# An antibody Fv against a FabZ family dehydratase

The starting design was an antibody Fv that sat against a 3-hydroxyacyl-ACP dehydratase of the FabZ family, from Acetobacteraceae, mainly through its long CDR-H3. All structures and binding changes here were computed from modelled interfaces, and none was measured.

Target sequence: MRLETFEMLDRVTERTETRIATACRVPEESPVFEGHFPGYPLLPGVLMVEIMAQTAGWLMVERSGRTRMAVLAKVGEAKLRGQVRPGAALTAVAELIHDGSGYAVLRGELSEGTQKVAEVELTLKTFPFPVPELREAVVRRAEVLGL

Starting design: VH: QVQLQESGPGLVKPSETLSLTCTVSGGSVSDYKYFWGWIRQPPGKGLEWIGSINFVEETNYNPSLKSRVTISVDTSKNQFSLKMNSMTAADTAVYYCARAKNRSIFSPRFSLLSGAEYWGQGTLVTVSS VL: QSALTQPPSVSGAPGQRVAISCTGSSAYIGGGNFVHWYQQLPRTAPKLLIYGNSNRRSGVPDRFSGSQSGTSASLVITGLQPEDEADYFCQSADALRGITVFGTGTKVTVL

The predicted pose of the binder on its target:
């Protein structure tokens, strides 16, 4: 995981037609932690949402047979249930609630071990890849993630 | 090197619609690695973000301006545009277009965390009764 | 009212240190946001100076530095030079709401 480049996921660990799980490790050091918070570094909630959003995006890409893109359109009620420190090993799960025409609704969860630290409802917009180069980049990233 | 150039009328009458265009050269307005914004500055005052558009044409607008603003892309001309309805004297400003990096292909709105690396020269728009 | 507040002006003699604060709510500073700083010379477009709280853009002198603590960010200019006389703006975003804002601006005067 590299917070400054939004490379949030290290690996996909499980996938079905309606569910995906990913793993990542929070870095020990990042510029993000200097301001959040001095003396008590924590992973910000917005980045916890991004982990779950990227996880959800990958479900929708793979579900389409890599013919369609997905982008975050709406963040529902986010529940931040625990603190996440540098070095934490995290698991994210996204589960499909509704697959609409041109959009999808998913439930995201983030956990450290057995403790759930966040959950959120996500709405993604889906559409064909706008250019072949983007699809090629997504395919290369999917291979890095083990898809 | 990318260059941005604003174009449009320098004078607009009250209640009319402002229409500005930003022409992109040395790059593509449809490049997924970037998003595009409009910022204005009244003479002698600070910067005010108007809104942005990303590679999937999703827009984000300043809530105080949202009811009057439309940002759009014309990929065939390599341009993006600003329309602002119901202009008043308070809208007199230098208008800038700008480019920033898209940080996440799945979450383009998190790209608003990026700084604007390239700016146009700006164009003064005067609203005169 | 801007969500990011800066002092209207600061001044210093050549060679001195000046600091510019940028304060806001946790939605904009200290909540996983990044603070950016722009220099605007008279009658020119703003130029990105510092990005991601503390990173200098290529070509920016080492005398410019940025930092963030709590709900406050700071731009520091050491060894103040006459060419540093300009307006300076901070910027941050509430990415979840899809809103970015600029600070109120600070005029730096070199005495």
């Amino acid at each position: 995981m590299r917070l400054e480049t939004f490379e949030m996921l290290d690996r996909v660990t499980e996938r079905t037609e309606t569910r995906i799980a990913t793993a990542c490790r929070v870095p020990e050091e990042s510029p993000v932690f200097e301001g959040h918070f001095p003396g008590y570094p924590l992973l910000p909630g917005v980045l916890m949402v991004e982990i779950m959003a990227q996880t959800a995006g990958w479900l929708m890409v793979e579900r389409s047979g890599r013919t369609r893109m997905a982008v975050l359109a709406k963040v529902g009620e986010a529940k931040l249930r625990g603190q996440v420190r540098p070095g934490a090993a995290l698991t994210a799960v996204a589960e499909l609630i509704h697959d609409g025409s041109g959009y999808a609704v998913l439930r995201g969860e983030l956990s450290e071990g057995t403790q759930k630290v966040a959950e959120v409802e996500l709405t993604l917009k889906t559409f064909p890849f706008p250019v072949p180069e983007l699809r090629e980049a997504v395919v290369r990233r999917a291979e890095v993630l083990g898809l | 090197q990318v260059q941005l150039q604003e174009s449009g009328p320098g004078l607009v009458k009250p209640s009319e619609t402002l229409s500005l265009t930003c022409t992109v050269s040395g790059g593509s307005v449809s490049d997924y690695k970037y998003f595009w914004g409009w910022i204005r500055q009244p003479p002698g005052k600070g910067l005010e973000w108007i809104g942005s558009i990303n590679f999937v044409e999703e827009t984000n607008y300043n809530p105080s301006l949202k009811s009057r603003v439309t940002i759009s892309v014309d990929t065939s001309k390599n341009q993006f545009s600003l329309k602002m309805n119901s202009m008043t004297a308070a809208d007199t400003a230098v208008y800038y277009c700008a480019r920033a990096k898209n940080r996440s292909i799945f979450s383009p709105r998190f790209s608003l965390l990026s700084g604007a690396e390239y700016w146009g020269q700006g164009t003064l728009v005067t609203v005169s009764s | 009212q801007s969500a990011l507040t800066q002092p209207p002006s600061v001044s210093g003699a050549p060679g001195q240190r000046v600091a510019i604060s940028c304060t806001g709510s946790s939605a904009y500073i200290g909540g996983g946001n990044f603070v950016h700083w722009y220099q605007q010379l008279p009658r020119t477009a703003p130029k990105l100076l510092i990005y991601g709280n503390s990173n200098r853009r290529s070509g920016v002198p080492d005398r410019f530095s940025g930092s963030q603590s709590g709900t406050s960010a700071s731009l520091v200019i050491t060894g103040l030079q006459p060419e540093d006389e300009a307006d300076y703006f901070c910027q941050s975003a509430d990415a979840l709401r899809g809103i970015t804002v600029f600070g109120t601006g600070t005029k730096v005067t070199v005495l």

Binder residues are marked HC (heavy chain) or LC (light chain), and unmarked residues belong to the target. Numbering runs sequentially along each chain and follows no antibody scheme.

In CDR-H3, HC F106 lay against helical residues Q54, G57, W58 and V61, with its backbone hydrogen-bonded to that of strand residue L72. HC S104 and HC S107 both hydrogen-bonded to E50, and several side chains gathered around F6, in a loop near the target's N terminus. HC Y32, HC F55 and HC I105 met L134, while the light chain reached V32, G35 and the surface around V46.

## CDR-H3 at F6 and E50

The predicted grip of the HC R103D variant on the target neither tightened nor loosened. Arginine at this CDR-H3 position had rested on F6 and hydrogen-bonded to the E4 backbone, whereas aspartate kept only the F6 contact. Elsewhere, HC V56 gained a backbone hydrogen bond to K125 and HC L112 reached F6, while HC F106 left V61 and HC S107 left L72. Tolerance of a charge reversal suggested that the arginine's bond was dispensable. The starting design remained the template, the best design so far and the basis for the next variant.

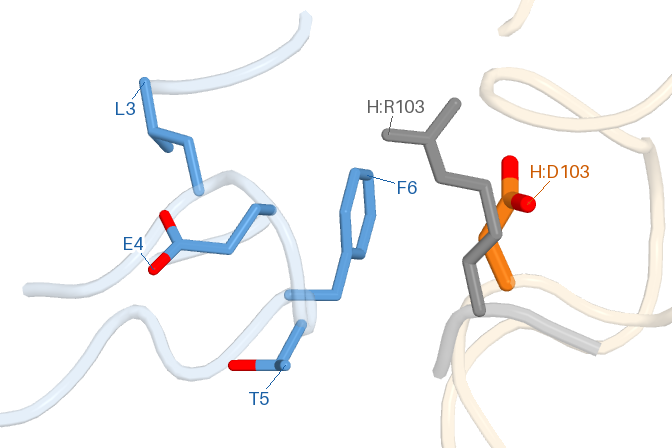
HC R103D near target E4, T5 and F6, with the old side chain in gray, the new one in orange and target residues in blue. Throughout, dashed lines are the polar contacts of just the one model drawn; the text counts only contacts that most of the models share.

For the binder in complex with the target, HC R103I with HC S107L was predicted to be a strongly affinity-reducing change. No reliable binding pose emerged, so the new contacts were unknown. Leucine cannot reproduce the serine's hydrogen bond to E50, nor isoleucine the arginine's bond to E4. A greasy group beside the E50 carboxylate was a plausible cost, although the substitutions were not separated. Neither was kept.

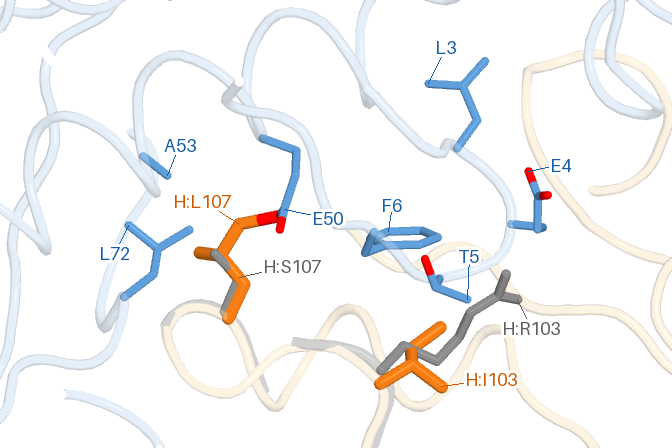
HC S107L and HC R103I with target E4, F6, E50 and L72.

The variant combining HC V56F and HC S107Y lost much of its predicted affinity. It too could not be placed on the target with confidence. In the template, HC V56 in CDR-H2 touched F127, and HC S107 fitted between E50 and L72. An aromatic ring might have crowded either site, and tyrosine holds its hydroxyl much farther out than serine does. The template stayed unchanged.

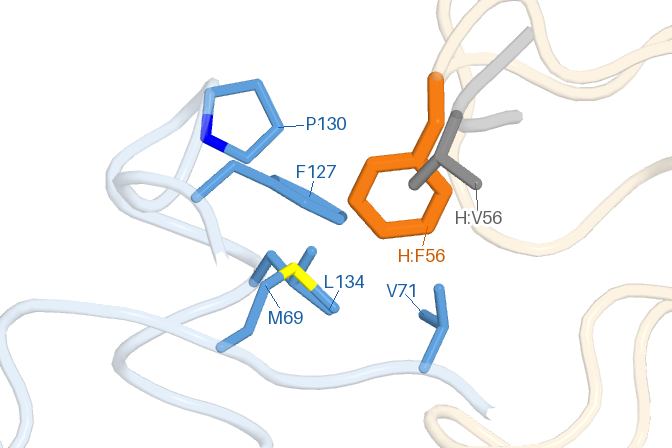
HC V56F with target M69, V71 and F127.

## The light-chain loops and CDR-H2

With HC S114T, LC F34L and LC A95W together, the modelled grip on the target tightened. In CDR-L3, alanine had only grazed V46, but tryptophan spread across F6, V46, V49, E50 and L72, a largely hydrophobic patch suited to a broad ring. HC F110 gave up V46 and E50, and LC L96 gave up V49.

In CDR-L1, leucine kept the phenylalanine's contact with V32 and added P31, while LC N53 gained hydrogen bonds to E34 and the P31 backbone. HC position 114 in CDR-H3 had no consistent contact before or after. The contacts pointed toward the light chain without isolating any substitution, and all three entered the template.

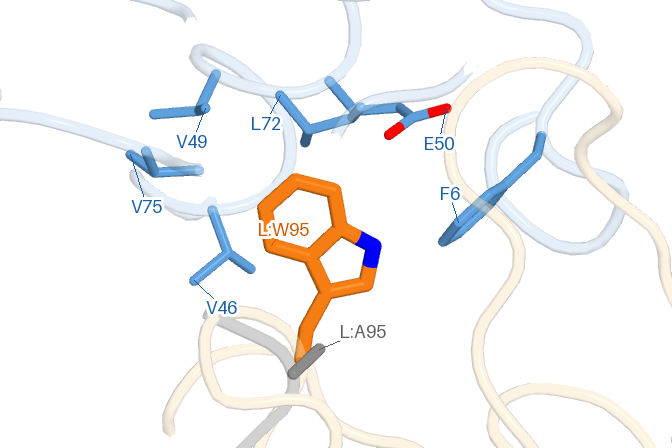
LC A95W with target F6, V46, V49, E50 and L72.

Pairing HC E58M with LC W95A was computed to be an affinity-neutral change. The restored alanine gave up the tryptophan's broad packing and merely brushed V46, although LC L96 recovered V49. In CDR-H2, glutamate had leaned on K125, and methionine extended that contact to strand residues V71 and A73. New hydrophobic packing there may have offset a loss in CDR-L3, but this variant alone could not establish that. The template kept HC E58 and LC W95.

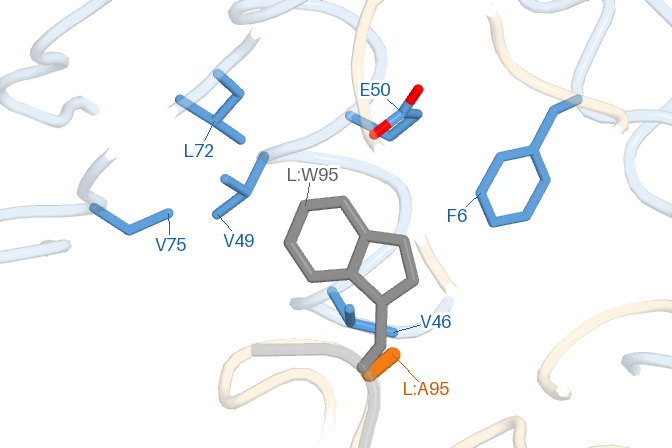
LC W95A with target F6, V46, V49 and L72.

The LC N55K variant of the binder gained predicted affinity. Asparagine at this CDR-L2 position had made no lasting contact, and lysine came close to the target's R2. Two positive charges would ordinarily repel, so the contacts did not explain the gain. LC K55 was carried into the template.

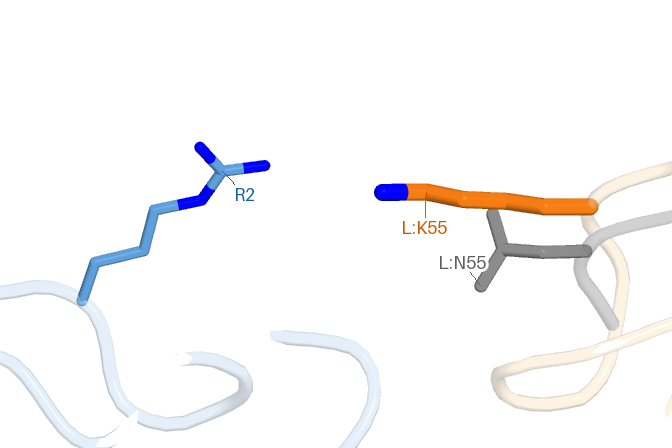
LC N55K beside target R2.

## CDR-H3 and its neighbouring loops

The modelled grip of the HC R109G variant loosened. In this template, the CDR-H3 arginine only skimmed L72, and glycine made no regular contact. HC I105 lost its packing against L134, while HC R103 gained a hydrogen bond to the E4 backbone. Because glycine allows more backbone motion, the cost may have come from a less settled loop. The arginine stayed.

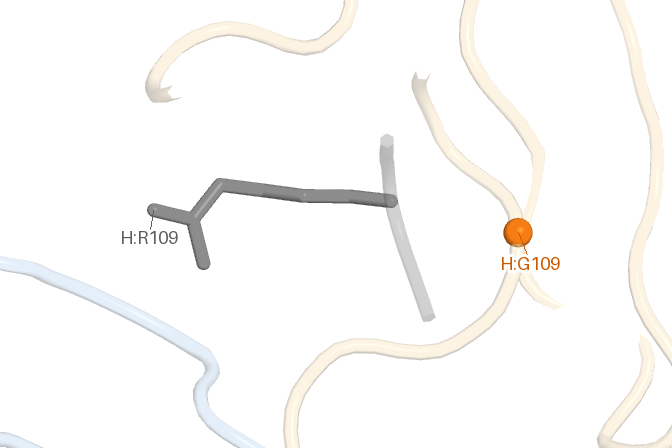
HC R109G, with the old binder laid onto the new pose and no target residue close enough to draw.

For the binder in the modelled complex, HC N102S was an affinity-neutral change. Neither residue at this CDR-H3 position engaged the target consistently, which fitted a tolerated exchange of small polar side chains. LC L96 lost its contact with V46 at no evident cost, and the template was left as it was.

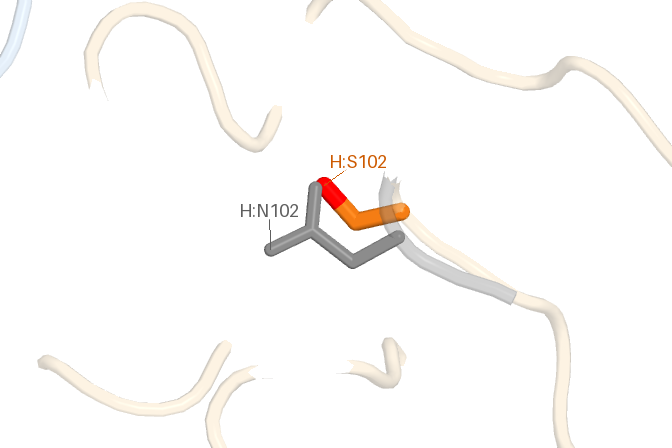
HC N102S, with no target residue near enough to be shown.

The variant carrying HC S104G, HC F110Y and LC L34Y lost a great deal of computed affinity. Glycine gave up the serine's hydrogen bond to E50 and its packing on F6, leaving a faint touch on T5. HC Y110 lost the phenylalanine's marginal contacts with F6 and E50. LC Y34 held V32 but not E4 or P31.

The salt bridge from HC E58 to K125 also disappeared, along with the HC I105 contact with L134 and the LC N53 bond to P31. With losses so dispersed, no single substitution could be blamed, and none was kept.

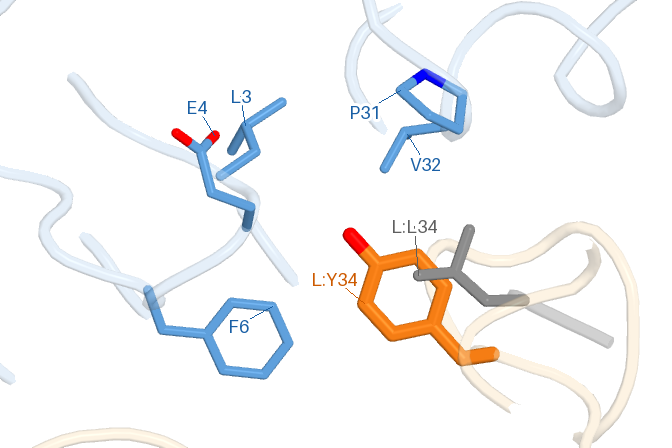
LC L34Y with target E4, P31 and V32.

With HC F55W, HC S104Y and LC L96H, the predicted grip loosened sharply. The complex was too uncertain for new contacts to be read. In the template, HC F55 in CDR-H2 lay against M69, P130 and L134, HC S104 met F6 and E50, and LC L96 in CDR-L3 touched V46. Larger rings might have crowded the heavy-chain sites, and histidine might have suited V46 less well than leucine. The template was retained.

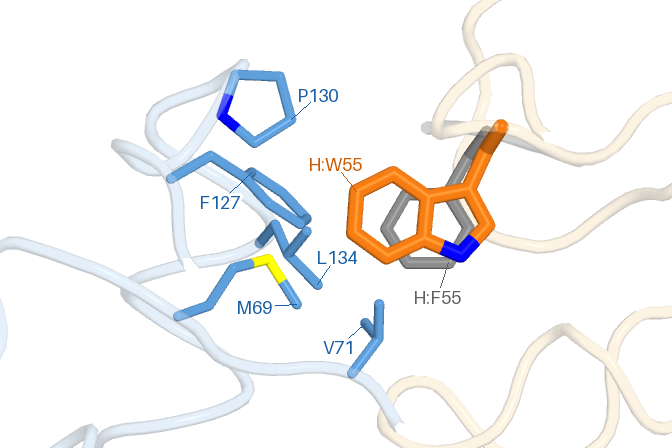
HC F55W with target M69, P130 and L134.

## The P31 and V46 patches and the heavy-chain periphery

Reverting together through LC L34F, LC K55N and LC W95A was predicted to be a strongly affinity-reducing change. Phenylalanine held V32 without E4 or P31, asparagine made no contact where lysine had approached R2, and alanine scarcely reached V46 where tryptophan had covered F6, V46 and L47.

LC N53 lost its bonds to P31 and E34, and framework residue LC G70 lost its backbone bond to E34. HC R109 regained a bond to the A73 backbone and HC F110 returned to E50, apparently without making up the difference. The reversions were not adopted.

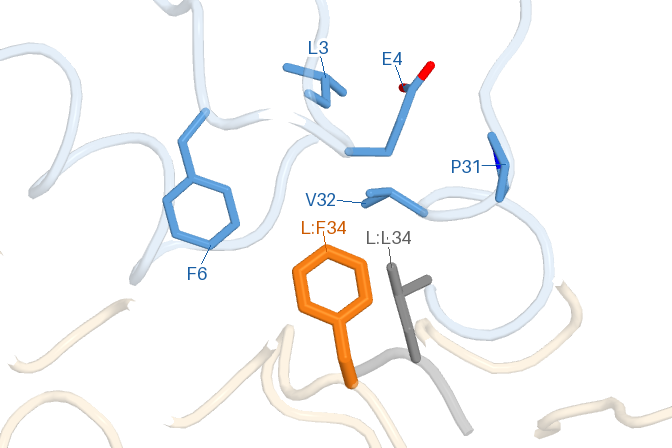
LC L34F with target E4, F6, P31 and V32.

The variant with HC K33R and HC A100G gained affinity in the model. Neither position, in CDR-H1 and CDR-H3 respectively, held a stable target contact before or after. Elsewhere, M69 exchanged its contact with HC F55 for one with HC F106. An indirect adjustment of the loops was possible, but the contacts offered no clear explanation. Both substitutions joined the template.

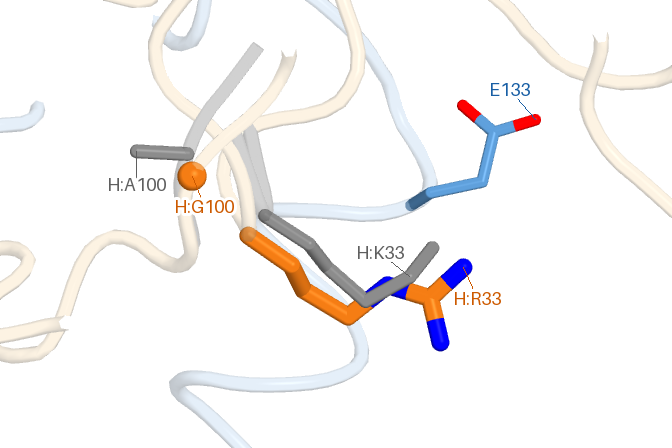
HC K33R and HC A100G with target E133.

The computed grip of the variant carrying LC W95A alone loosened greatly. Tryptophan had covered F6 and V46, whereas alanine held neither. HC F110 took up contacts with F6, V46 and E50, but LC L34 lost P31, and both LC N53 and LC G70 lost their bonds to E34.

This isolated the tryptophan's value in this template and suggested that it also helped seat the light chain. The earlier neutral result might have reflected compensation by HC M58 or the different template. LC W95 stayed.

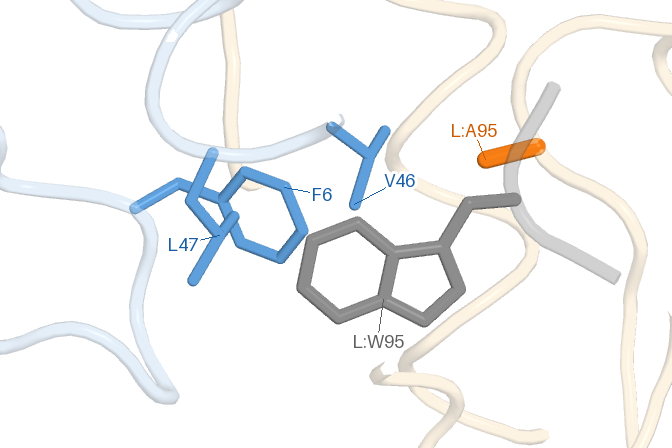
LC W95A with target F6, V46 and L47.

For the modelled complex, combining LC L34F, LC D94N and LC W95A was a strongly affinity-reducing change. Phenylalanine kept E4 and V32 but lost P31, alanine left F6 and V46, and LC position 94 in CDR-L3 had no persistent contact in either form. HC F110 again met F6 and E50, while the hydrogen bonds from LC N53 and LC G70 vanished. Removing the tryptophan could have sufficed, so the effects of the other substitutions remained unresolved. None was kept.

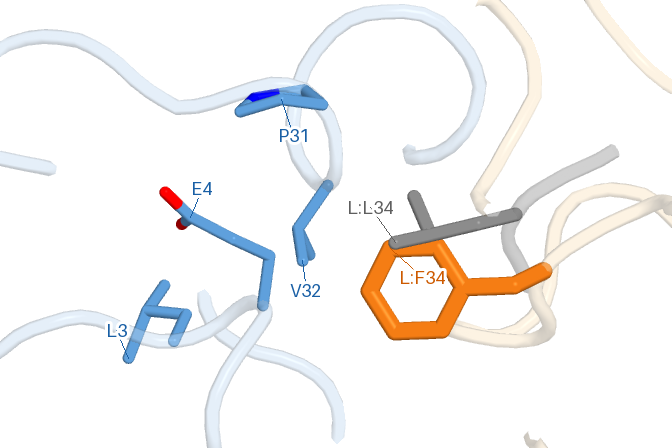
LC L34F with target L3, E4, P31 and V32.

## The whole interface

The best design carried HC K33R, HC A100G, HC S114T, LC F34L, LC N55K and LC A95W. Its interface was modelled with confidence, and its predicted binding was far better than that of the starting design.

Final design: VH: QVQLQESGPGLVKPSETLSLTCTVSGGSVSDYRYFWGWIRQPPGKGLEWIGSINFVEETNYNPSLKSRVTISVDTSKNQFSLKMNSMTAADTAVYYCARGKNRSIFSPRFSLLTGAEYWGQGTLVTVSS VL: QSALTQPPSVSGAPGQRVAISCTGSSAYIGGGNLVHWYQQLPRTAPKLLIYGNSKRRSGVPDRFSGSQSGTSASLVITGLQPEDEADYFCQSADWLRGITVFGTGTKVTVL

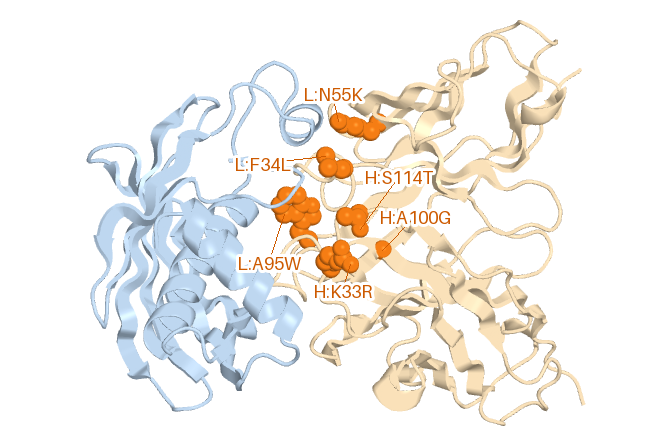
The whole final complex, with the target in pale blue, the binder in pale orange and side chains that differ from the start as orange spheres.

The predictions favored a CDR-H3 that offered small hydroxyl side chains to E50, through HC S104 and HC S107. Around them, HC F106 covered the helix from Q54 to V61, and HC Y32, HC F55 and HC I105 supplied hydrophobic contact with L134, although none of these was tested alone. On the light chain, the clearest preference was for a large aromatic, LC W95, against F6 and V46. It was accompanied by leucine at LC 34 against P31 and V32, and by hydrogen bonds from LC N53 and LC G70 to E34. LC K55 and the pairing of HC R33 with HC G100 were also favored, for unclear reasons.

Serine at HC 102 and aspartate at HC 103 were tolerated. The predictions disfavored glycine at HC 109, alanine on its own at LC 95, and every combination that replaced either serine facing E50.